Engineer: The target is a killer suppression protein from the Terrabacteria group, possibly just one domain of it, and the binder is a nanobody.

The target sequence is MELTFATARLQRLFESQRELCRIHGGRCAKKLMTRLADLVAAPTLDEFRRLPGRCHELDGNRRGQLALDVEGGRRLIFSPNGSNIRRADGGLDWALVESVCVLEVVDYHD

The starting nanobody is DVQLVESGGGSVQAGGSLRLSCAASGKTSSILTVGWFRQAPGKEREGVAAGIPVFGKTYYADSVKGRFTVSLDNAENTVYLQMNSLKPEDTALYYCAASVILSPYRLDPDKYAYWGQGTQVTVSS

Predicted starting complex, target first:
Amino acid sequence: MELTFATARLQRLFESQRELCRIHGGRCAKKLMTRLADLVAAPTLDEFRRLPGRCHELDGNRRGQLALDVEGGRRLIFSPNGSNIRRADGGLDWALVESVCVLEVVDYHD
Amino acid sequence: DVQLVESGGGSVQAGGSLRLSCAASGKTSSILTVGWFRQAPGKEREGVAAGIPVFGKTYYADSVKGRFTVSLDNAENTVYLQMNSLKPEDTALYYCAASVILSPYRLDPDKYAYWGQGTQVTVSS
């Protein structure tokens, strides 16, 4: 899928392996990069769903966003890009999502 | 709002080397992919090489693998194309291009929004 970053600061973080490791640790940094590579490689979000990380839609304040498990309770948060990506019931049609925007990395306490 | 300026083109004999430079200016912080393209007279524009800083990776057309190398100088906002073992079929107008989108189609010109004016490379036999 096509991939963008929500902010230049977030983009620069992912462009610096050293900074990514310093903030998240080496294992989490490696998994974050694997998750990004998988998002770019998958043709749709539906194809991506078959990969590890339990990708799922969020609700409440994050309605319209998705979460992807990374390491140690950390999650990659992203949103689908595009128009006409919804079913008649208003739900997201994952097979129609071909572009995503990376929003942040969060520590999700289980 | 990104401007790209190529330099370093010229004429060389087959087997020679050239180094192209691409200076980026403007809102360069949004650039996610840089690419080199070329167009010979009467031919379609084709992808030559691409660099993706987020993955620390470079990609090459099969016709130039092992001969051409892309490098980036982030401090100078400059992209380089080192061209070695040049052949007459490498003769073309070479373009620098930039994208604000990560795409799996790294050498597809339709995925690039910003383009330089081009620099001519001529390789004589």

Where is the site?

Analyst: It spans the target's N-terminal strand, Glu2 to Phe5, and helical residues including Gln11, Glu15, Met33, Leu36, Ala37 and Val40. Numbering is sequential along each chain, with no antibody scheme. All structures and binding effects here are computed predictions, not measurements.

Engineer: The first candidate mutates the binder's Leu32 to Lys in CDR1 and Ser103 to Ala in CDR3. Is predicted binding diminished?

Analyst: Yes, greatly, and no reliable pose emerges. Leu32 rests against the target's Phe5 and Gln11, while Ser103 only grazes Glu2 and Val40. A charge beside Phe5 may be costly, but the two mutations can't be separated.

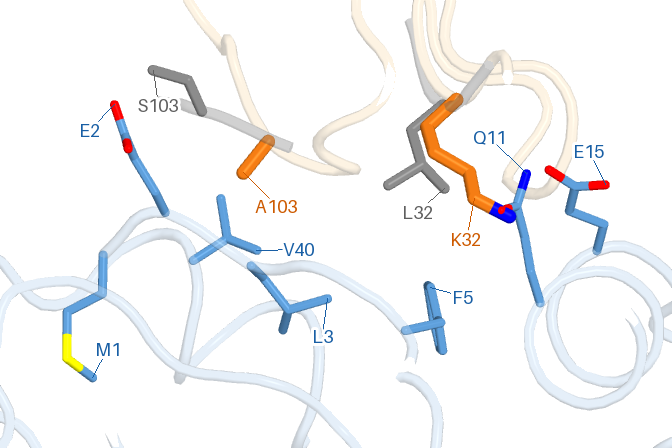
Leu32 to Lys and Ser103 to Ala, overlaid on the earlier pose near the target's Glu2, Phe5, Gln11 and Val40, with old side chains gray, new ones orange and target residues blue. Each close-up shows one of several predicted models, with close polar atoms joined by dashes; the text counts only contacts that most of the models share.

Engineer: What is the expected outcome of Asp108 to Ala, in CDR3?

Analyst: Likely comparable to the starting design, which stays. Neither side chain makes a lasting contact with the target, so this charge appears to matter little.

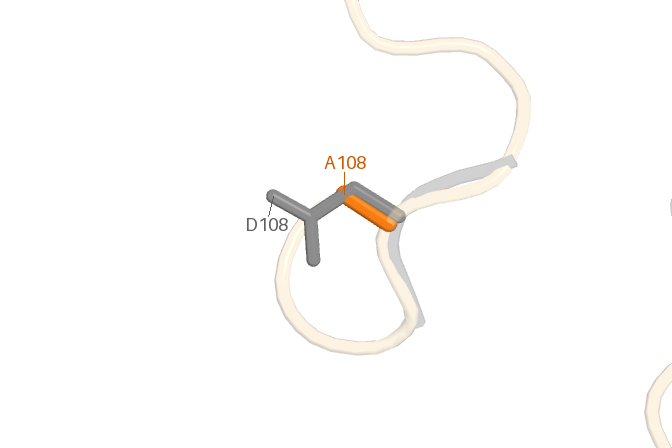
Asp108 to Ala, with no target residue near enough to draw.

Engineer: Is Ser103 to Asp an improvement?

Analyst: No, it's a large predicted step backward, with no dependable pose. The serine lies at the edge of the target's Glu2, so aspartate probably brings two negative charges together.

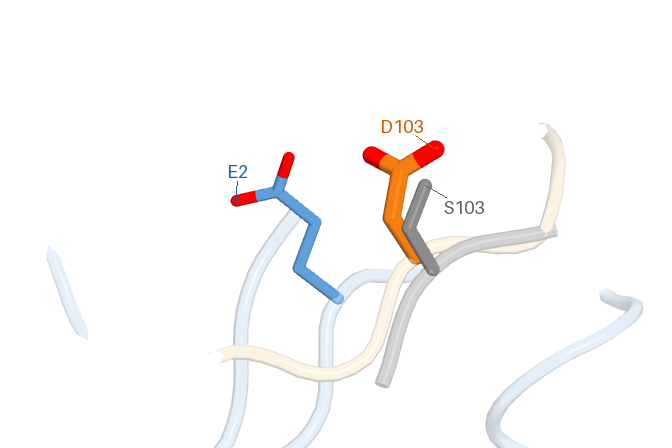
Ser103 to Asp, overlaid on the earlier pose beside the target's Glu2.

Engineer: Does Ser30 to Leu in CDR1, with Leu102 to Gly in CDR3, diminish modelled binding?

Analyst: Yes, severely, and the binder's placement becomes uncertain. Ser30 only brushes the target's Gln11, but Leu102 forms a backbone-to-backbone hydrogen bond with Leu3 and nestles against Leu3 and Val40. Glycine removes that nonpolar side chain and loosens the backbone, making it the likelier cause, though it isn't isolated.

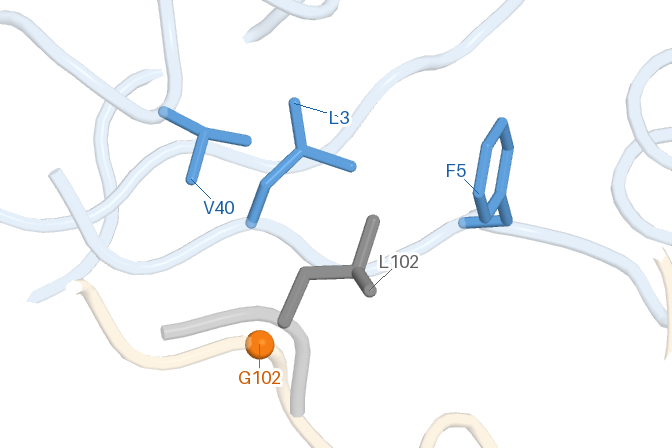
Leu102 to Gly, overlaid on the earlier pose near the target's Leu3, Phe5 and Val40.

Engineer: What should we expect from Ile31 to Leu, in CDR1?

Analyst: Likely impaired binding relative to the start. The backbone hydrogen bond to the target's Gln11 survives, but the binder's Pro53, in CDR2, loses contact with Glu15. Moving the side chain's branch point may shift how the loops sit together.

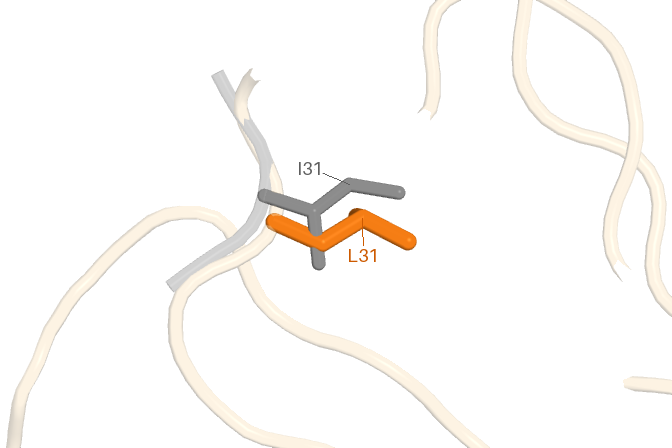
Ile31 to Leu, with no target residue within drawing range.

Engineer: Does Leu32 to Met improve on the best design so far?

Analyst: No, it's predicted to be far worse, with no credible pose. Methionine is also hydrophobic, but longer and unbranched. The spot against the target's Phe5 and Gln11 seems to need leucine's shape as well as its nonpolar character.

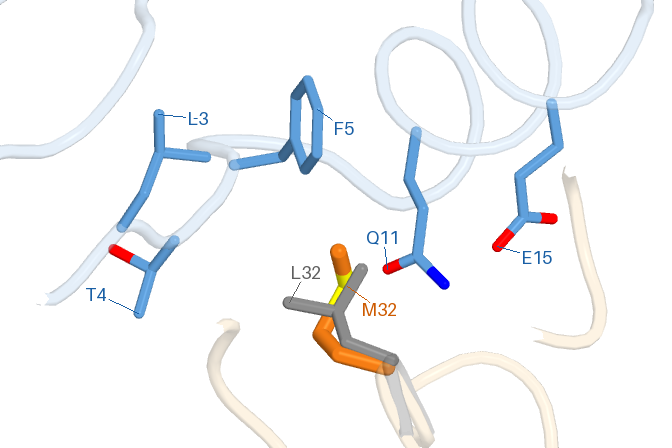
Leu32 to Met, overlaid on the earlier pose near the target's Phe5, Gln11 and Glu15.

Engineer: Take Ser30 to Gln, Ile31 to Leu, Pro53 to Ile and Ser103 to Thr together. Is predicted binding diminished?

Analyst: Yes, sharply, and the complex is unresolved. Originally, positions 30 and 31 meet the target's Gln11, Pro53 lies against Glu15, and Ser103 skims Glu2 and Val40. Leu31 is already unfavorable alone, and losing proline may relax CDR2, but no single mutation can be blamed.

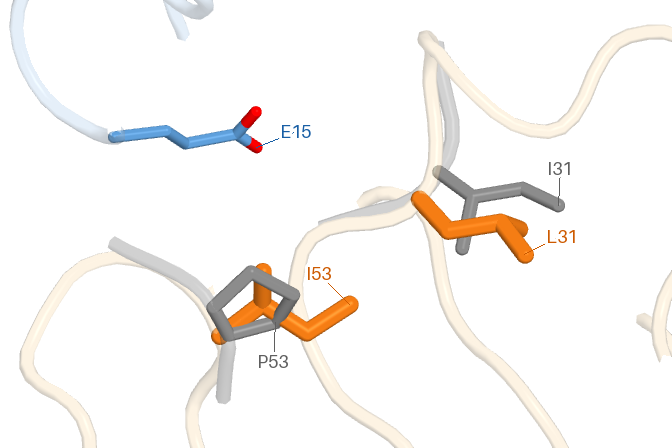
Ile31 to Leu and Pro53 to Ile, with the target's Glu15.

Engineer: What is the expected outcome of Leu32 to Phe with Phe55 to Gly, the latter in CDR2?

Analyst: Likely much impaired, without a trustworthy pose. Phe55 covers a hydrophobic patch formed by the target's Met33, Leu36, Ala37 and Val40, which glycine cannot fill. A ring at 32 may also crowd Phe5 and Gln11. Either could account for the loss.

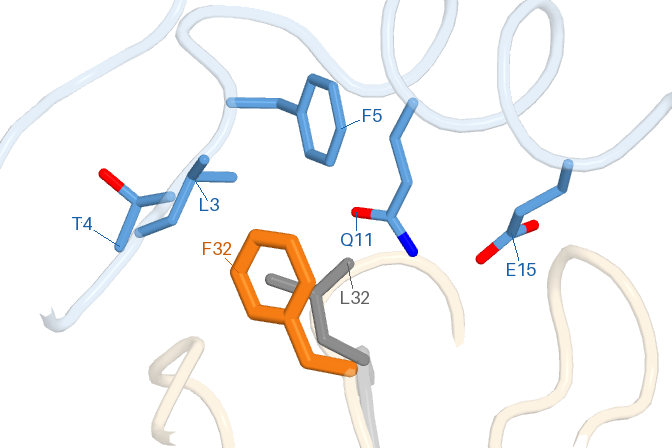
Leu32 to Phe, overlaid on the earlier pose near the target's Phe5, Gln11 and Glu15.

Engineer: Is Ile52 to Val in CDR2, with Ile101 to Thr in CDR3, an improvement?

Analyst: Yes, a predicted improvement, and both mutations carry forward. Position 52 has no stable target contact either way. Ile101 merely leans on the target's Glu2, whereas threonine hydrogen-bonds to it and touches Thr4. The binder's Ser103 also gains a hydrogen bond to Glu2. A hydroxyl plausibly suits this polar stretch better, although Val52 may contribute indirectly.

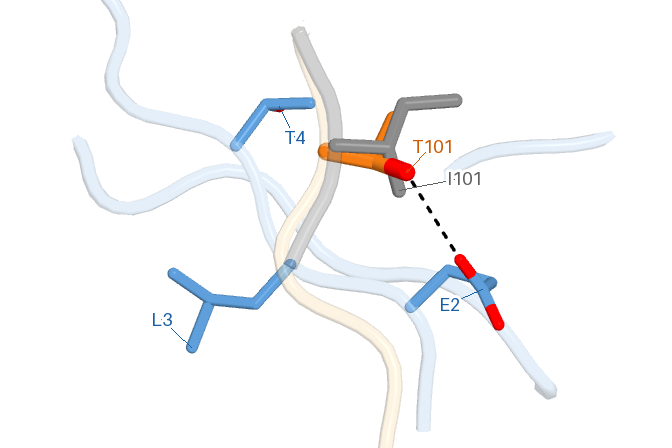
Ile101 to Thr beside the target's Glu2, Leu3 and Thr4.

Engineer: Does Pro104 to Ala, in CDR3, diminish computed binding?

Analyst: No, it enhances it, and this becomes the best design so far. Proline lightly touches the target's Met1, Glu2 and Val40, and alanine only grazes Val40. The contacts don't explain the gain; perhaps the loop settles more easily without proline's ring.

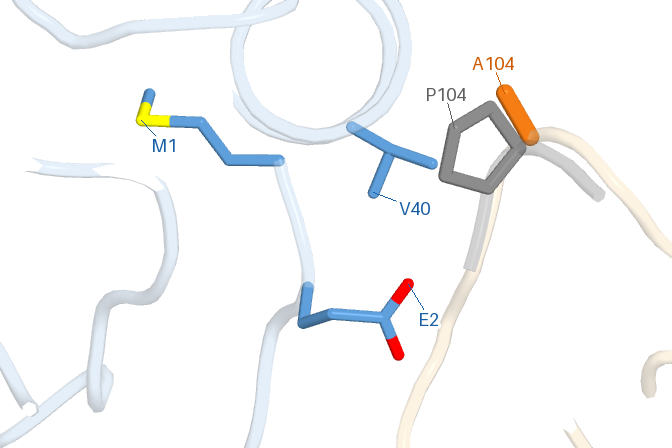
Pro104 to Ala near the target's Met1, Glu2 and Val40.

Engineer: What do the predictions give for Leu32 to His?

Analyst: Likely far weaker binding than the best design so far, with no settled pose. A flat, polar ring probably can't reproduce leucine's fit against the target's Phe5 and Gln11.

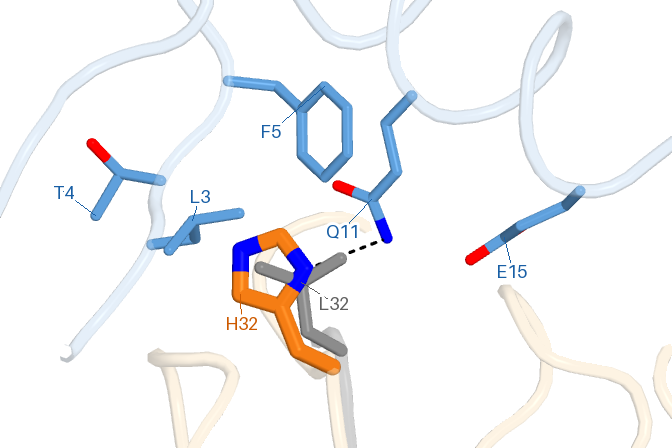
Leu32 to His near the target's Phe5, Gln11 and Glu15.

Engineer: Is Ser29 to Asp in CDR1, with Leu102 to Ala, an improvement?

Analyst: No, it's a large predicted setback, and the pose is unreliable. Ser29 bonds to the target's Gln11 through its backbone, which another side chain could preserve. Alanine is probably too short to reach Leu3 and Val40 as leucine does, but this pair doesn't isolate it.

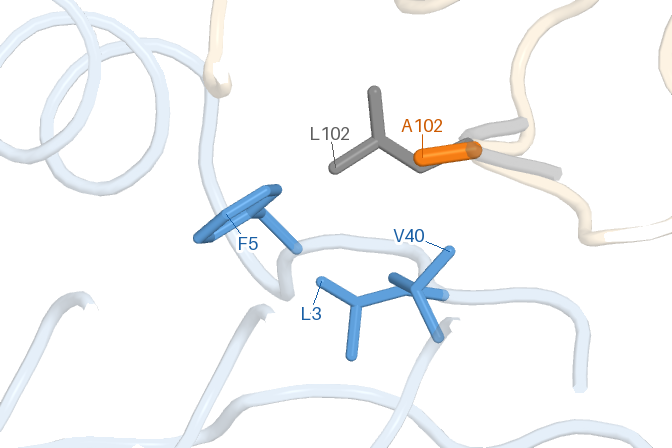
Leu102 to Ala near the target's Leu3, Phe5 and Val40.

Engineer: Is modelled binding diminished by Pro53 to Tyr with Leu102 to Tyr?

Analyst: Yes, heavily, with no convincing placement. One large ring replaces a compact proline that meets the target's Glu15 in the starting design, and another replaces the leucine against Leu3 and Val40. Crowding at either spot is plausible.

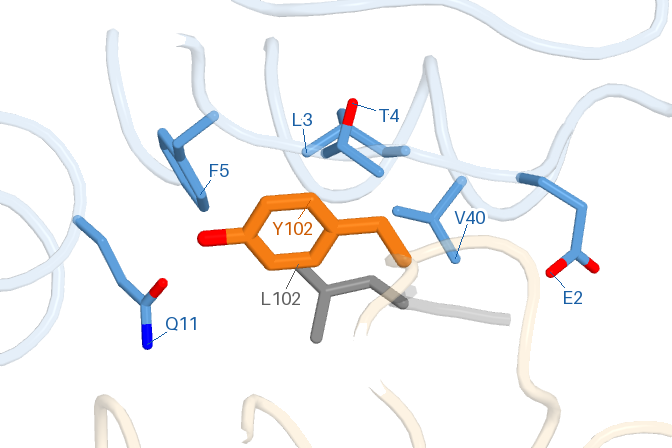
Leu102 to Tyr, overlaid on the earlier pose near the target's Leu3, Phe5 and Val40.

Engineer: What is expected from Leu102 to Phe alone?

Analyst: Likely much impaired, again with no firm pose. This isolates position 102 and shows that hydrophobicity isn't enough. The ring may fit poorly against the target's Leu3 and Val40 and disturb the backbone pairing with Leu3. With the glycine and alanine candidates, it suggests a narrow tolerance for size and shape.

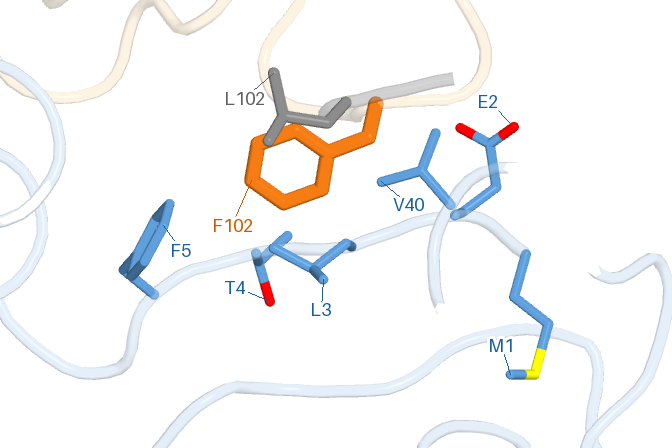
Leu102 to Phe, overlaid on the earlier pose near the target's Leu3, Phe5 and Val40.

Engineer: Do Ser30 to Tyr, Pro53 to Tyr, Phe55 to Val and Ser103 to His together improve things?

Analyst: No, predicted binding falls a long way, and the pose is undetermined. Valine offers less surface to the target's patch around Leu36, histidine replaces the hydroxyl bonded to Glu2, and the tyrosines add bulk near Gln11 and Glu15. Their effects can't be disentangled.

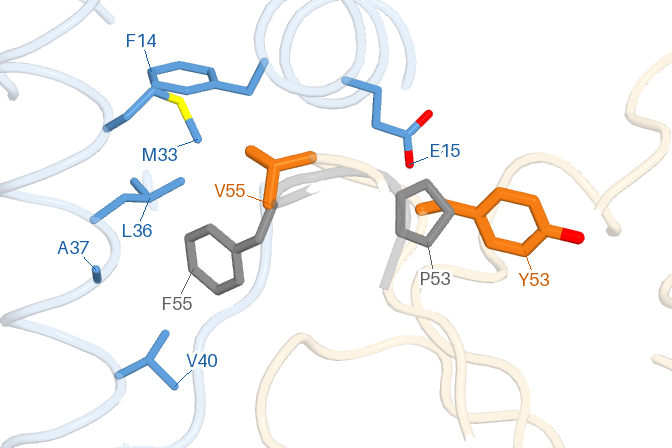
Phe55 to Val and Pro53 to Tyr, overlaid on the earlier pose near the target's Glu15, Met33, Leu36, Ala37 and Val40.

Engineer: Is predicted binding diminished by Leu32 to Ile, Phe55 to Leu, Leu102 to Tyr and Ser103 to Ala?

Analyst: Yes, drastically, with no dependable complex. This candidate reshapes the nonpolar contacts with the target's Phe5, Leu36 and Leu3 all at once, and removes a hydroxyl that bonds to Glu2. Any of these could contribute.

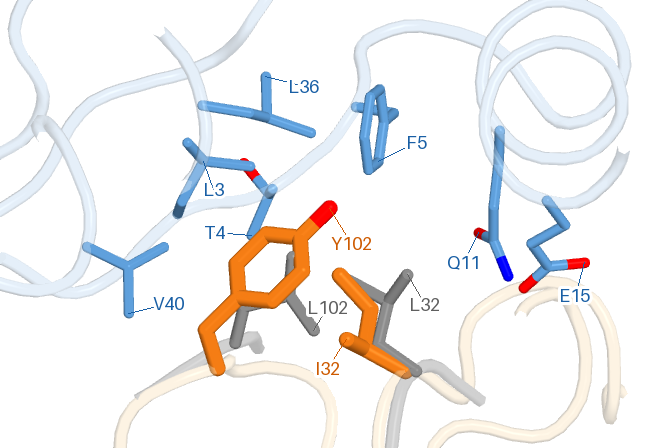
Leu102 to Tyr and Leu32 to Ile, overlaid on the earlier pose near the target's Leu3, Phe5, Gln11 and Val40.

Engineer: What is the expected outcome of Ile31 to His with Phe55 to Ile?

Analyst: Likely far below the best design so far, and the binder has no clear placement. Histidine may disturb the loop whose backbone bonds to the target's Gln11, and isoleucine may cover the patch from Met33 to Val40 less fully than a ring. Neither is tested alone.

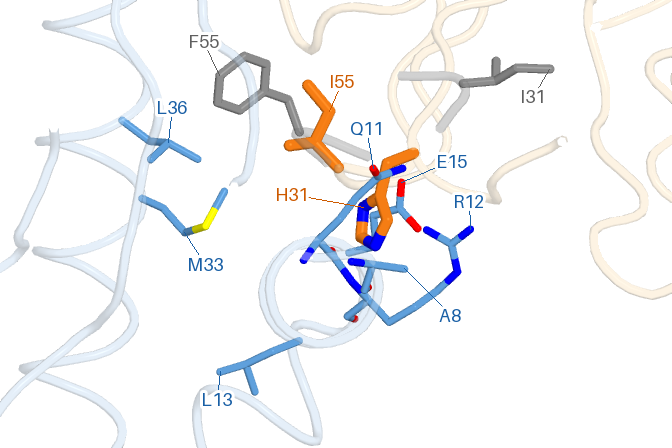
Phe55 to Ile and Ile31 to His, overlaid on the earlier pose near the target's Gln11, Glu15, Met33 and Leu36.

Engineer: Is Ser29 to Asp, with Val100 to Leu, Ser103 to Thr and Tyr105 to Arg in CDR3, an improvement?

Analyst: Yes, a predicted improvement, and all four are kept. Asp29 retains the backbone hydrogen bond to the target's Gln11, and Thr103 retains the hydrogen bond to Glu2. Position 100 still just brushes Thr4, and 105 makes no persistent contact before or after. These unchanged contacts don't explain the gain, and no one mutation earns the credit. Asp29 being tolerated here does point to Ala102 as the problem in their earlier pairing.

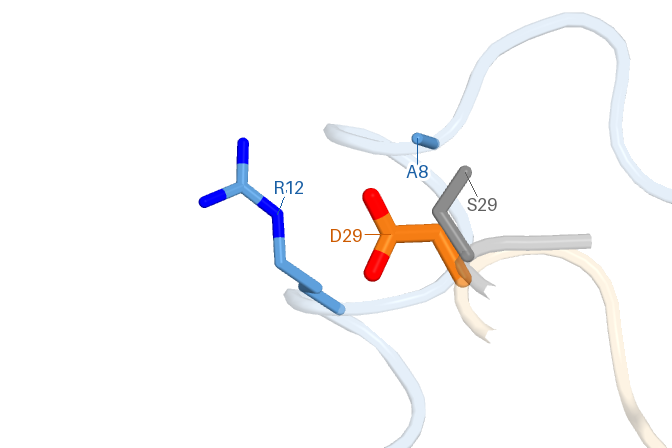
Ser29 to Asp near the target's Ala8 and Arg12.

Engineer: Which design is best overall?

Analyst: That last candidate, which is predicted to bind far better than the start and has a confidently modelled interface. It carries Asp29, Val52, Leu100, Thr101, Thr103, Ala104 and Arg105.

Its sequence is DVQLVESGGGSVQAGGSLRLSCAASGKTDSILTVGWFRQAPGKEREGVAAGVPVFGKTYYADSVKGRFTVSLDNAENTVYLQMNSLKPEDTALYYCAASLTLTARRLDPDKYAYWGQGTQVTVSS

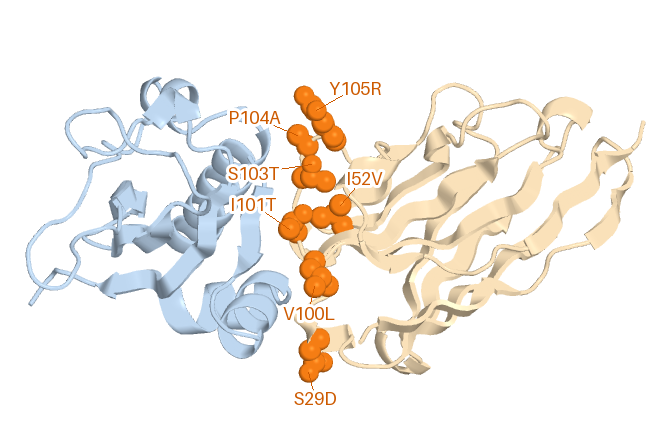
The final complex, with the target pale blue, the binder pale orange and side chains that differ from the start as orange spheres.

Engineer: What does this target want from a binder?

Analyst: The predictions favor keeping a closely fitted hydrophobic core: the binder's Leu32 against the target's Phe5 and Gln11, Leu102 against Leu3 and Val40, and Phe55 over Met33, Leu36, Ala37 and Val40. The case for Phe55 is less direct, since it is never mutated alone. The binder's Val54 against Glu15 and Ala104 against Val40 add smaller nonpolar contacts.

Around that core, they favor backbone hydrogen bonds from positions 29 and 31 to the target's Gln11 and from 102 to Leu3. The target's Glu2 suits small hydroxyl side chains at 101 and 103, along with a salt bridge from the binder's Lys111. The predictions argue against a negative charge at 103, leucine at 31, proline at 104, and replacing the core leucines, even with other hydrophobic residues.